# Substitutions in a nanobody against a CdiA tRNA nuclease domain

The nanobody covers a patch of β-strands and neighbouring loops on a bacterial protein containing a CdiA C-terminal tRNA nuclease domain. The strands present tyrosine, phenylalanine, tryptophan and leucine side chains, while the loops offer acidic groups and exposed backbone.

Target sequence: MRKDMGMIADWWYEDQGSLLELHTGYRNNIKMYLPDFTILTNEGEYEFEETKGWFPPKDYTKIKLALEQYDNPITLIFANLTNCKSNRPQYNRAMRLKPHLETKGGRLILDAGKSIFKPIQFMFEY

Starting nanobody: QVQLVESGGGLVQAGGSLRLSCAASGSISSNATAGWYRQAPGKQRELVAAILTEALIHYADSVKGRFTLSRDNAKNTVYLQMNSLKPEDTAVYYCNVRQGGSYWGQGTQVTVSS

The predicted pose of the binder on its target:
Amino acid sequence: MRKDMGMIADWWYEDQGSLLELHTGYRNNIKMYLPDFTILTNEGEYEFEETKGWFPPKDYTKIKLALEQYDNPITLIFANLTNCKSNRPQYNRAMRLKPHLETKGGRLILDAGKSIFKPIQFMFEY
Amino acid sequence: QVQLVESGGGLVQAGGSLRLSCAASGSISSNATAGWYRQAPGKQRELVAAILTEALIHYADSVKGRFTLSRDNAKNTVYLQMNSLKPEDTAVYYCNVRQGGSYWGQGTQVTVSS
């Protein structure tokens, strides 16, 4: 989809070269983040896509740190995350992250099957 | 604000080598994407190579195996080592850094004669 429109030069699934170092704010503490997908756009920007079925606080913190320490867009993707009672904590965390994703040029996708934006993940799931 | 200055271009015979340098005059994050682009007369600017981390480096198919992109964060400098140069590599080469915005150098001419 994005490749069909000439927007991307290449992409990779779980590329170990995309293992990003995240500094936690403690002198020696480094967390590592491996995005599910890495995309190189035709404009020469690296972008990342991250799929989640479960979104605990530690994953929120990890992605928030990545957005703070890298200028690359990150798109966070859920198959179907609704604001129901059982999902509310995860839904609220995702919604808190949404403006941070958008500031760097990424997006939050709560229902991947109905999104008009088609992440690279879905180019190969037809 | 960041200014980028390319150097190392010139005239070289086919099969030769050149090393391009892109020096930044401002602070560049070690986490910024840097790259080299080229534009030949009558053609669109194309990506040659891009780097985000030491392990995340991409090359255009036309230059793979011949060109090597590296960066020295302590010197705020990005390098493009160009080996086995061909006349088709003749172009103006531009450095680019993406850090809160997109910054470009003025370009350096590379001319490869047969």

All structures and outcomes here are predicted, and none rests on a binding measurement. Residues are numbered sequentially along each chain, without an antibody numbering scheme.

At the start, the binder's CDR2 loop gathers around target Tyr46, CDR1 lies against target Tyr70 and Asn72, and CDR3 and the framework meet the target segment from Glu43 to Glu45. Each mutant is made from, and compared with, the best design so far, called the incumbent.

## T33Y

With T33Y in CDR1, predicted binding is much weaker. Binder Thr33 rests against target Tyr46 and hydrogen-bonds to target Asn72, whereas the mutant cannot be placed reliably. A phenol ring probably needs more room than this site offers. The starting design remains the incumbent.

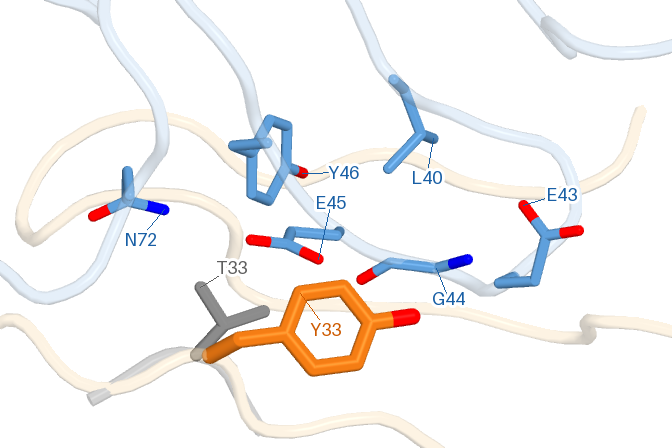
T33Y overlaid on the incumbent's pose, with the old side chain gray, the new one orange and target residues, including Tyr46 and Asn72, blue. The close-ups each come from a single predicted structure, whose polar contacts are dashed; the discussion ignores those that don't recur across predictions.

## I57Y/G100D

The double mutant I57Y/G100D has much lower predicted affinity. In CDR2, Ile57 only grazes target Tyr46; in CDR3, the Gly100 backbone hydrogen-bonds to target Asp71. No dependable complex emerges for the mutant. An aspartate could repel Asp71, although the tyrosine may also contribute.

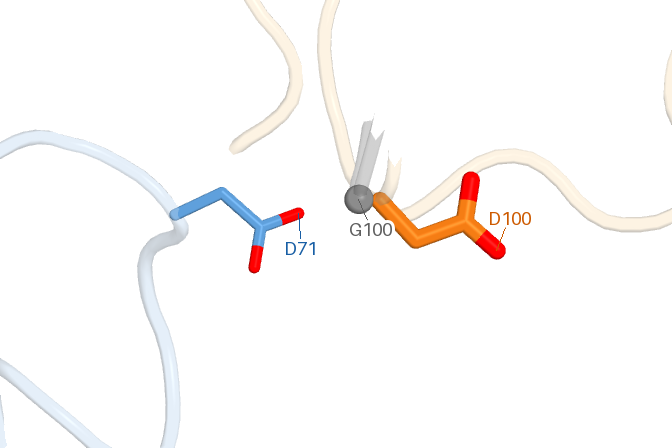
G100D beside target Asp71, overlaid on the incumbent's pose.

## I51D/L52E

Introducing I51D/L52E into CDR2 makes the nanobody far less likely to bind, by the model. Binder Leu52 nestles among target Tyr46, Phe48 and Tyr70, while binder Ile51 hardly reaches Tyr46. The mutant's placement is uncertain, plausibly because carboxylates are costly to strip of water against an aromatic surface.

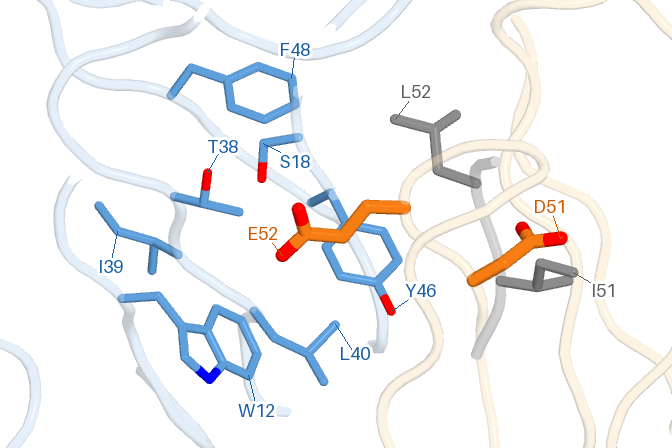
I51D/L52E superimposed on the incumbent's pose near target Tyr46 and Phe48.

## N31F/T33S

Predicted affinity is higher with N31F/T33S in CDR1, and this mutant becomes the incumbent. Binder Asn31 touches target Tyr70 and hydrogen-bonds to the backbone of target Gln69. Phe31 gives up that bond but reaches target Ser18, Leu20 and Phe48 as well as Tyr70. Binder Ser33 stays against target Tyr46 and bonds to its backbone instead of to target Asn72.

Elsewhere, binder Ala50 and Leu56 gain contacts, while framework Tyr37 and Leu47 lose some. Burying a ring in a largely hydrophobic patch is an attractive explanation, but the two substitutions' contributions cannot be separated here.

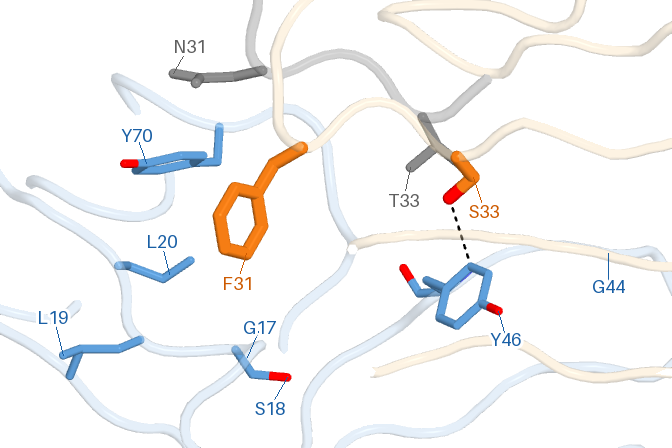
N31F/T33S with target Ser18, Leu20, Tyr46 and Tyr70.

## L56R

The CDR2 substitution L56R weakens predicted binding and is not kept. Binder Leu56 lies against target Trp12, Asp15, Gly17 and Ser18. Arginine forms a salt bridge with Asp15, but binder Phe31 loses its contacts with target Ser18, Leu20 and Phe48. The new charge pair apparently fails to repay the packing lost in another loop.

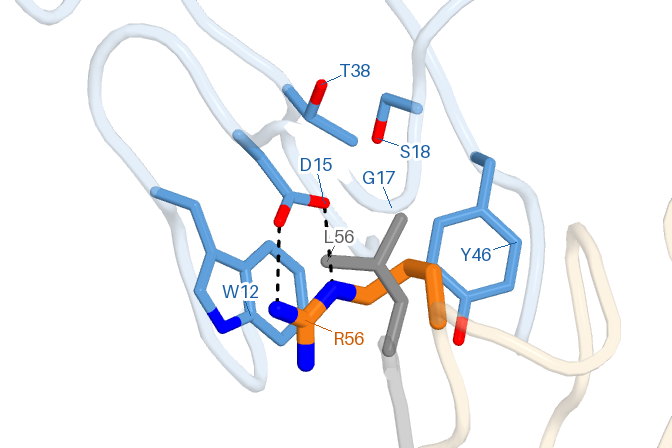
L56R among target Trp12, Asp15, Gly17 and Tyr46.

## L56Y/H58Q

Predicted affinity falls sharply for L56Y/H58Q, both in CDR2. Binder His58 contacts target Ala9, Asp10 and Leu40 and hydrogen-bonds to Asp10. The mutant has no trustworthy binding mode. Tyrosine may crowd the space Leu56 fills beside target Trp12, or glutamine may be a poor replacement for the flat histidine ring.

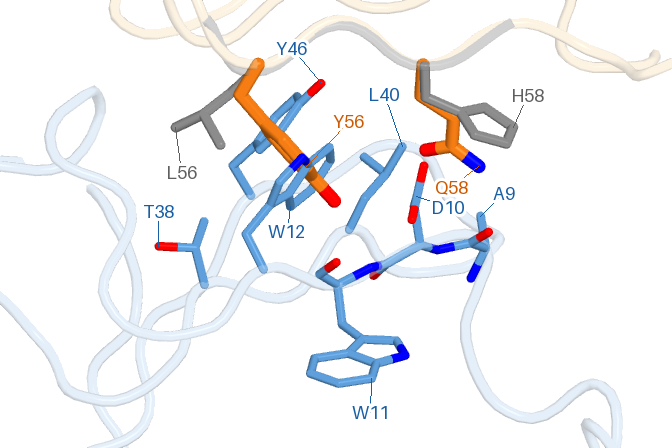
L56Y/H58Q laid over the incumbent's pose near target Asp10, Trp12 and Leu40.

## L52K/R98G

Combining L52K in CDR2 with R98G in CDR3 gives much weaker predicted binding. Binder Lys52 retains leucine's contact with target Tyr46 but loses target Phe48. Binder Arg98 bonds to the backbone of target Glu43 and forms a salt bridge with target Glu45, whereas glycine makes no lasting contact. The bond from binder Gly100 to target Asp71 also disappears. Losses in both loops probably contribute.

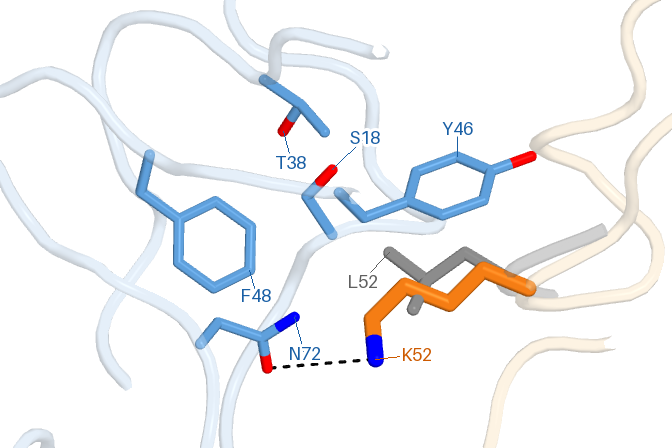
L52K beside target Tyr46 and Phe48.

## L52I/I57F

By the model, the CDR2 mutant L52I/I57F is far less likely to bind. It has no well-defined position on the target, so its contacts offer no explanation. Isoleucine branches closer to the backbone than leucine and may fit target Tyr46 and Phe48 less well. Alternatively, phenylalanine at the peripheral position 57 may distort the loop.

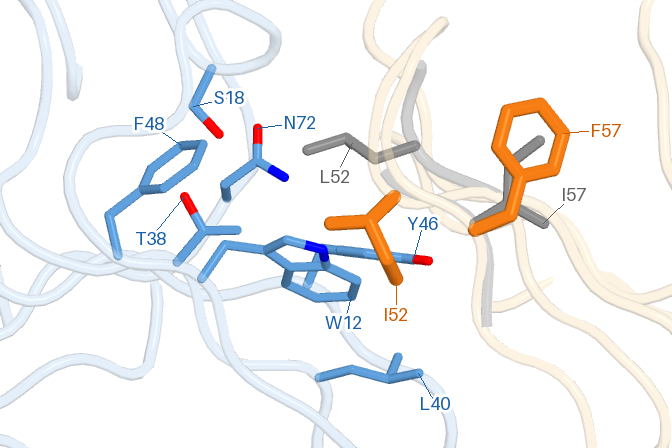
L52I/I57F overlaid on the incumbent's pose near target Trp12, Tyr46 and Phe48.

## L56N/G100K

The pair L56N/G100K lowers predicted affinity. Binder Asn56 keeps leucine's contact with target Trp12 and hydrogen-bonds to target Asp15, but leaves target Gly17 and Ser18. Binder Lys100 touches target Asp71 without forming a salt bridge, and glycine's backbone bond to that residue is lost. Placing opposite charges close together does not ensure that they pair.

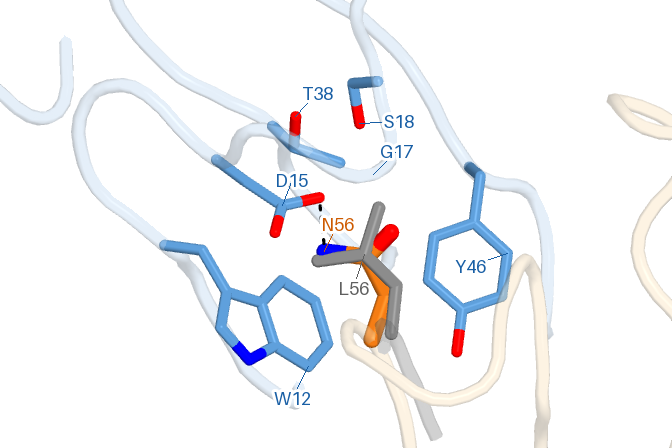
L56N with target Trp12, Asp15 and Tyr46.

## A50L/L56N

Predicted binding is much weaker for A50L/L56N in CDR2. Binder Ala50 sits against target Leu40 and Tyr46, with its backbone bonded to Tyr46. The model cannot settle this mutant on the target. Since the preceding mutant retains an interface with Asn56, crowding by Leu50 is the likelier cause.

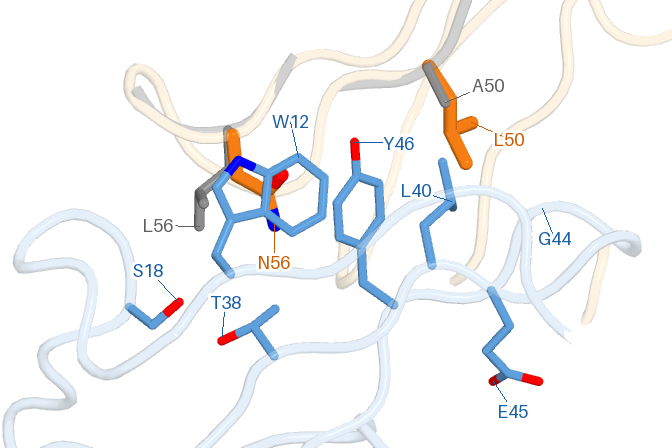
A50L/L56N superimposed on the incumbent's pose near target Trp12, Leu40 and Tyr46.

## A55G/H58Y

With A55G/H58Y in CDR2, predicted affinity is far lower. Binder Ala55 only skims the target, but glycine could loosen the loop. Tyrosine is longer than binder His58 and may fail to reproduce its hydrogen bond to target Asp10. Without a reliable complex, both explanations remain tentative.

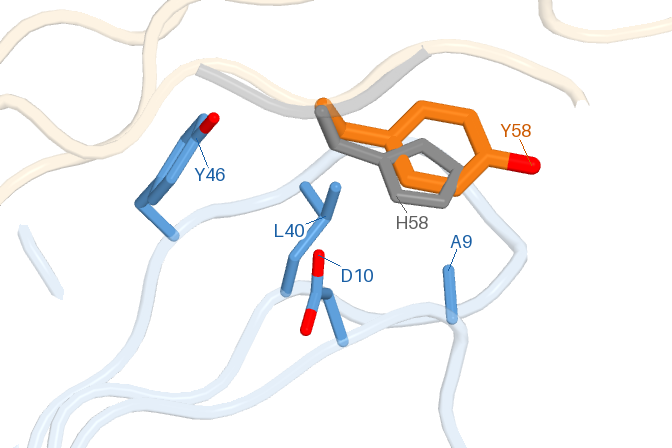
H58Y overlaid on the incumbent's pose beside target Ala9, Asp10 and Leu40.

## F31D

On its own, F31D in CDR1 makes binding much less likely, by the model. It replaces the ring that contacts target Ser18, Leu20, Phe48 and Tyr70 with a short, charged group, and no convincing arrangement remains. This single substitution shows that position 31 matters to the prediction, probably through hydrophobic packing.

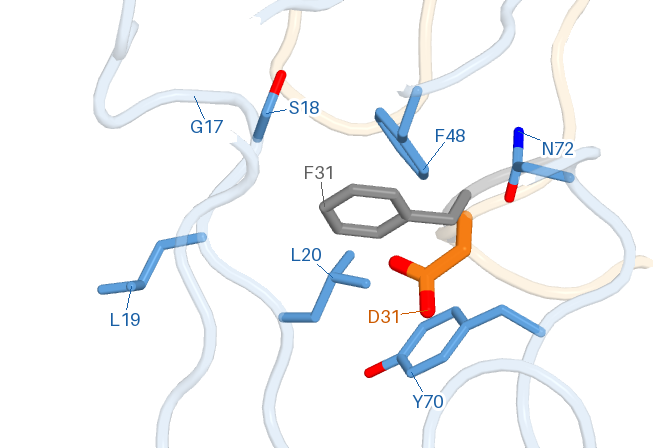
F31D laid over the incumbent's pose among target Leu20, Phe48 and Tyr70.

## A50F/G100R

The mutant A50F/G100R shows a large drop in predicted affinity. Its binding geometry is unresolved. Phenylalanine probably overfills the space binder Ala50 occupies against target Leu40 and Tyr46, as suspected for leucine. Arginine could also disturb the backbone bond between binder position 100 and target Asp71.

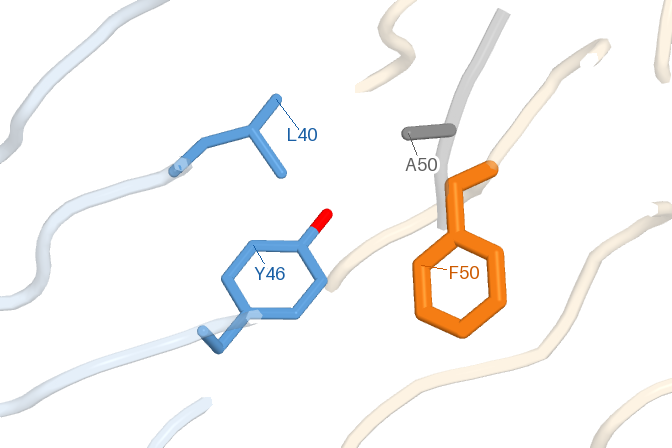
A50F beside target Leu40 and Tyr46.

## E54A/R98K

Predicted binding is stronger with E54A in CDR2 and R98K in CDR3, so both join N31F/T33S in the incumbent. Neither glutamate nor alanine at binder position 54 contacts the target persistently. Binder Lys98 preserves the bond to the backbone of target Glu43 and lies along target Gly44 and Glu45, though arginine's salt bridge is lost. Binder Ser33 also stops packing against target Tyr46.

These contacts do not readily explain the gain. Removing a negative charge may help against an acidic surface, but neither substitution is tested alone.

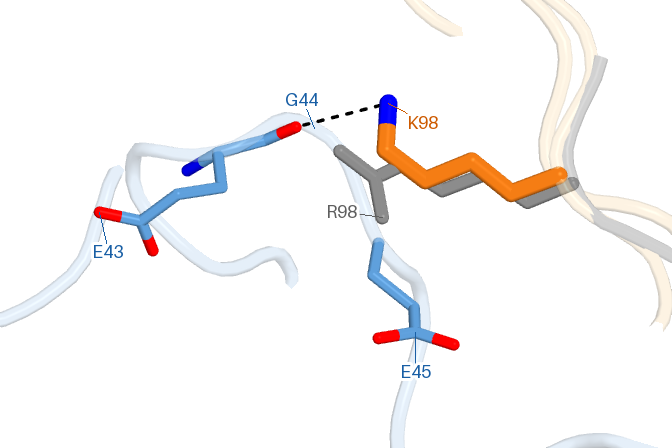
R98K alongside target Glu43, Gly44 and Glu45.

## A32R

In CDR1, A32R gives lower predicted affinity and is set aside. Binder Ala32 has no stable partner, whereas arginine reaches target Tyr70 and Asn72, and binder Lys98 gains a salt bridge with target Glu45. However, binder Phe31 loses target Ser18, Leu20 and Phe48. As with L56R, the added contacts seem worth less than that ring's packing.

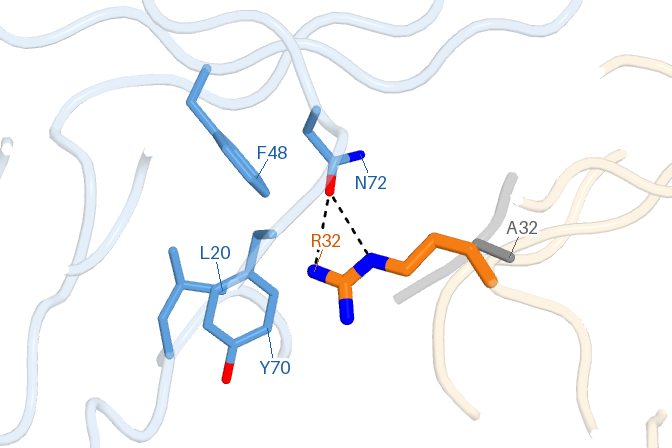
A32R with target Leu20, Phe48, Tyr70 and Asn72.

## L56T

The CDR2 substitution L56T raises predicted affinity and is carried forward. Binder Thr56 gives up leucine's contacts with target Gly17 and Ser18, but fits against target Trp12, Asp15 and Tyr46 and hydrogen-bonds to Asp15. Nearby, binder Leu52 picks up Ser18, and the backbone of binder His58 bonds to Tyr46 as those of positions 51 and 56 let go.

Arginine and asparagine also engage target Asp15 in mutants that fare worse, so that interaction is no guarantee. Threonine's advantage may be that it supplies the bond from a compact side chain that suits the surrounding packing.

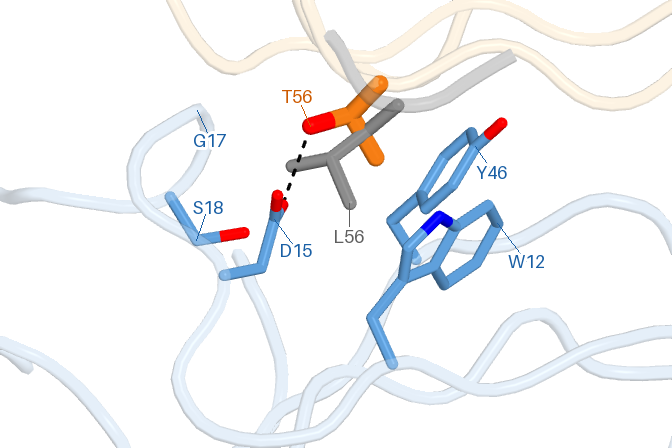
L56T among target Trp12, Asp15 and Tyr46.

## T53I/T56L

Predicted binding is far weaker for T53I/T56L, which restores leucine at position 56 of CDR2. Binder Thr53 hydrogen-bonds to the backbone of target Gly17; isoleucine has no hydroxyl and only brushes that residue. Binder Leu56 recovers its earlier packing but forfeits the bond to target Asp15, and binder Phe31 loses target Phe48. The reversal undoes a gain, and losing the Gly17 bond probably adds to the cost.

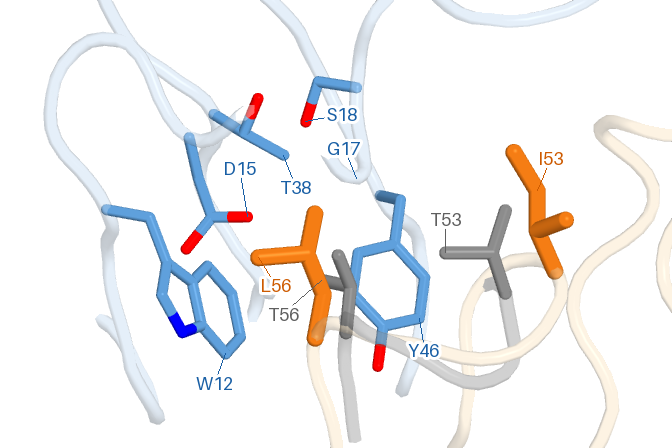
T53I/T56L near target Trp12, Asp15, Gly17 and Ser18.

## A32R/G101N

Pairing A32R in CDR1 with G101N in CDR3 leaves the nanobody much less likely to bind, by the model. Neither original residue holds a steady contact, and the mutant cannot be positioned with confidence, so contacts do not explain the result. A32R is unfavorable alone, and replacing glycine may additionally strain CDR3.

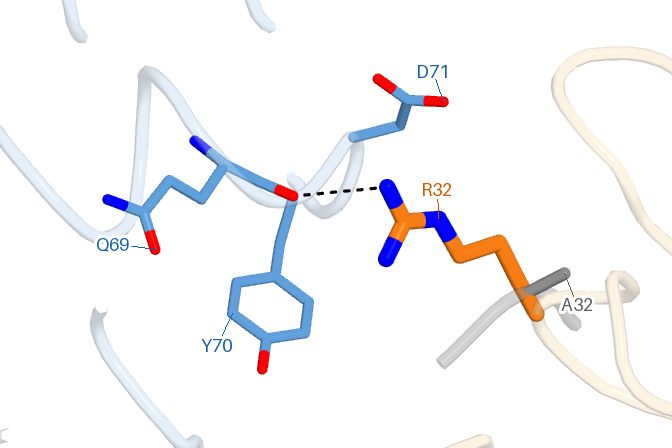
A32R near target Gln69, Tyr70 and Asp71.

## A32R/A34L

Predicted affinity is much lower for the CDR1 pair A32R/A34L. Neither binder alanine engages the target consistently, and the mutant yields no credible complex. Leucine might disturb the nanobody's own packing beneath CDR1, compounding the effect of arginine.

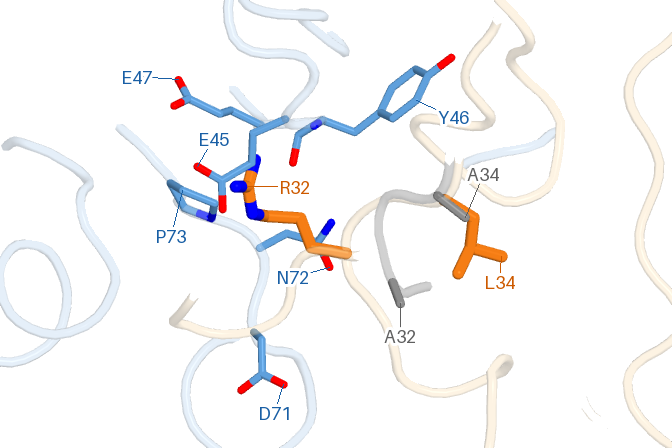
A32R/A34L overlaid on the incumbent's pose near target Tyr46, Asp71 and Asn72.

## The final design

The best design carries N31F/T33S/E54A/L56T/R98K. Its predicted binding is much stronger than that of the starting nanobody, and its interface is modelled with confidence.

Final sequence: QVQLVESGGGLVQAGGSLRLSCAASGSISSFASAGWYRQAPGKQRELVAAILTAATIHYADSVKGRFTLSRDNAKNTVYLQMNSLKPEDTAVYYCNVKQGGSYWGQGTQVTVSS

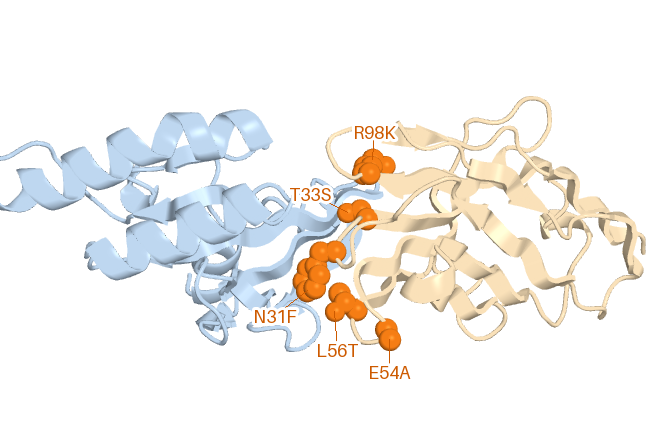
The final complex, with the target pale blue, the binder pale orange and the side chains of N31F/T33S/E54A/L56T/R98K as orange spheres.

## What this target wants from a binder

The predictions favor a closely fitted hydrophobic centre. An aromatic ring at binder position 31 covers target Leu20, Phe48 and Tyr70, and leucine at binder position 52 meets target Tyr46 and Phe48. Small residues, binder Ser33 and Ala50, appear to leave the room that Tyr46 needs.

Around this centre, the favored side chains are hydrogen-bond donors. Binder Thr53 and Lys98 reach the target backbone at Gly17 and Glu43, while binder Thr56 and His58 pair with target Asp15 and Asp10. Glycine at binder position 100 is best retained, although its replacements are tested only alongside other substitutions.

The predictions argue against bulk at binder position 33 and charge at 31, and, on the less direct evidence of double mutants, against bulk at 50 and charge at 52. They also disfavor arginine at binder position 32 or 56, where new contacts come at the expense of Phe31 packing.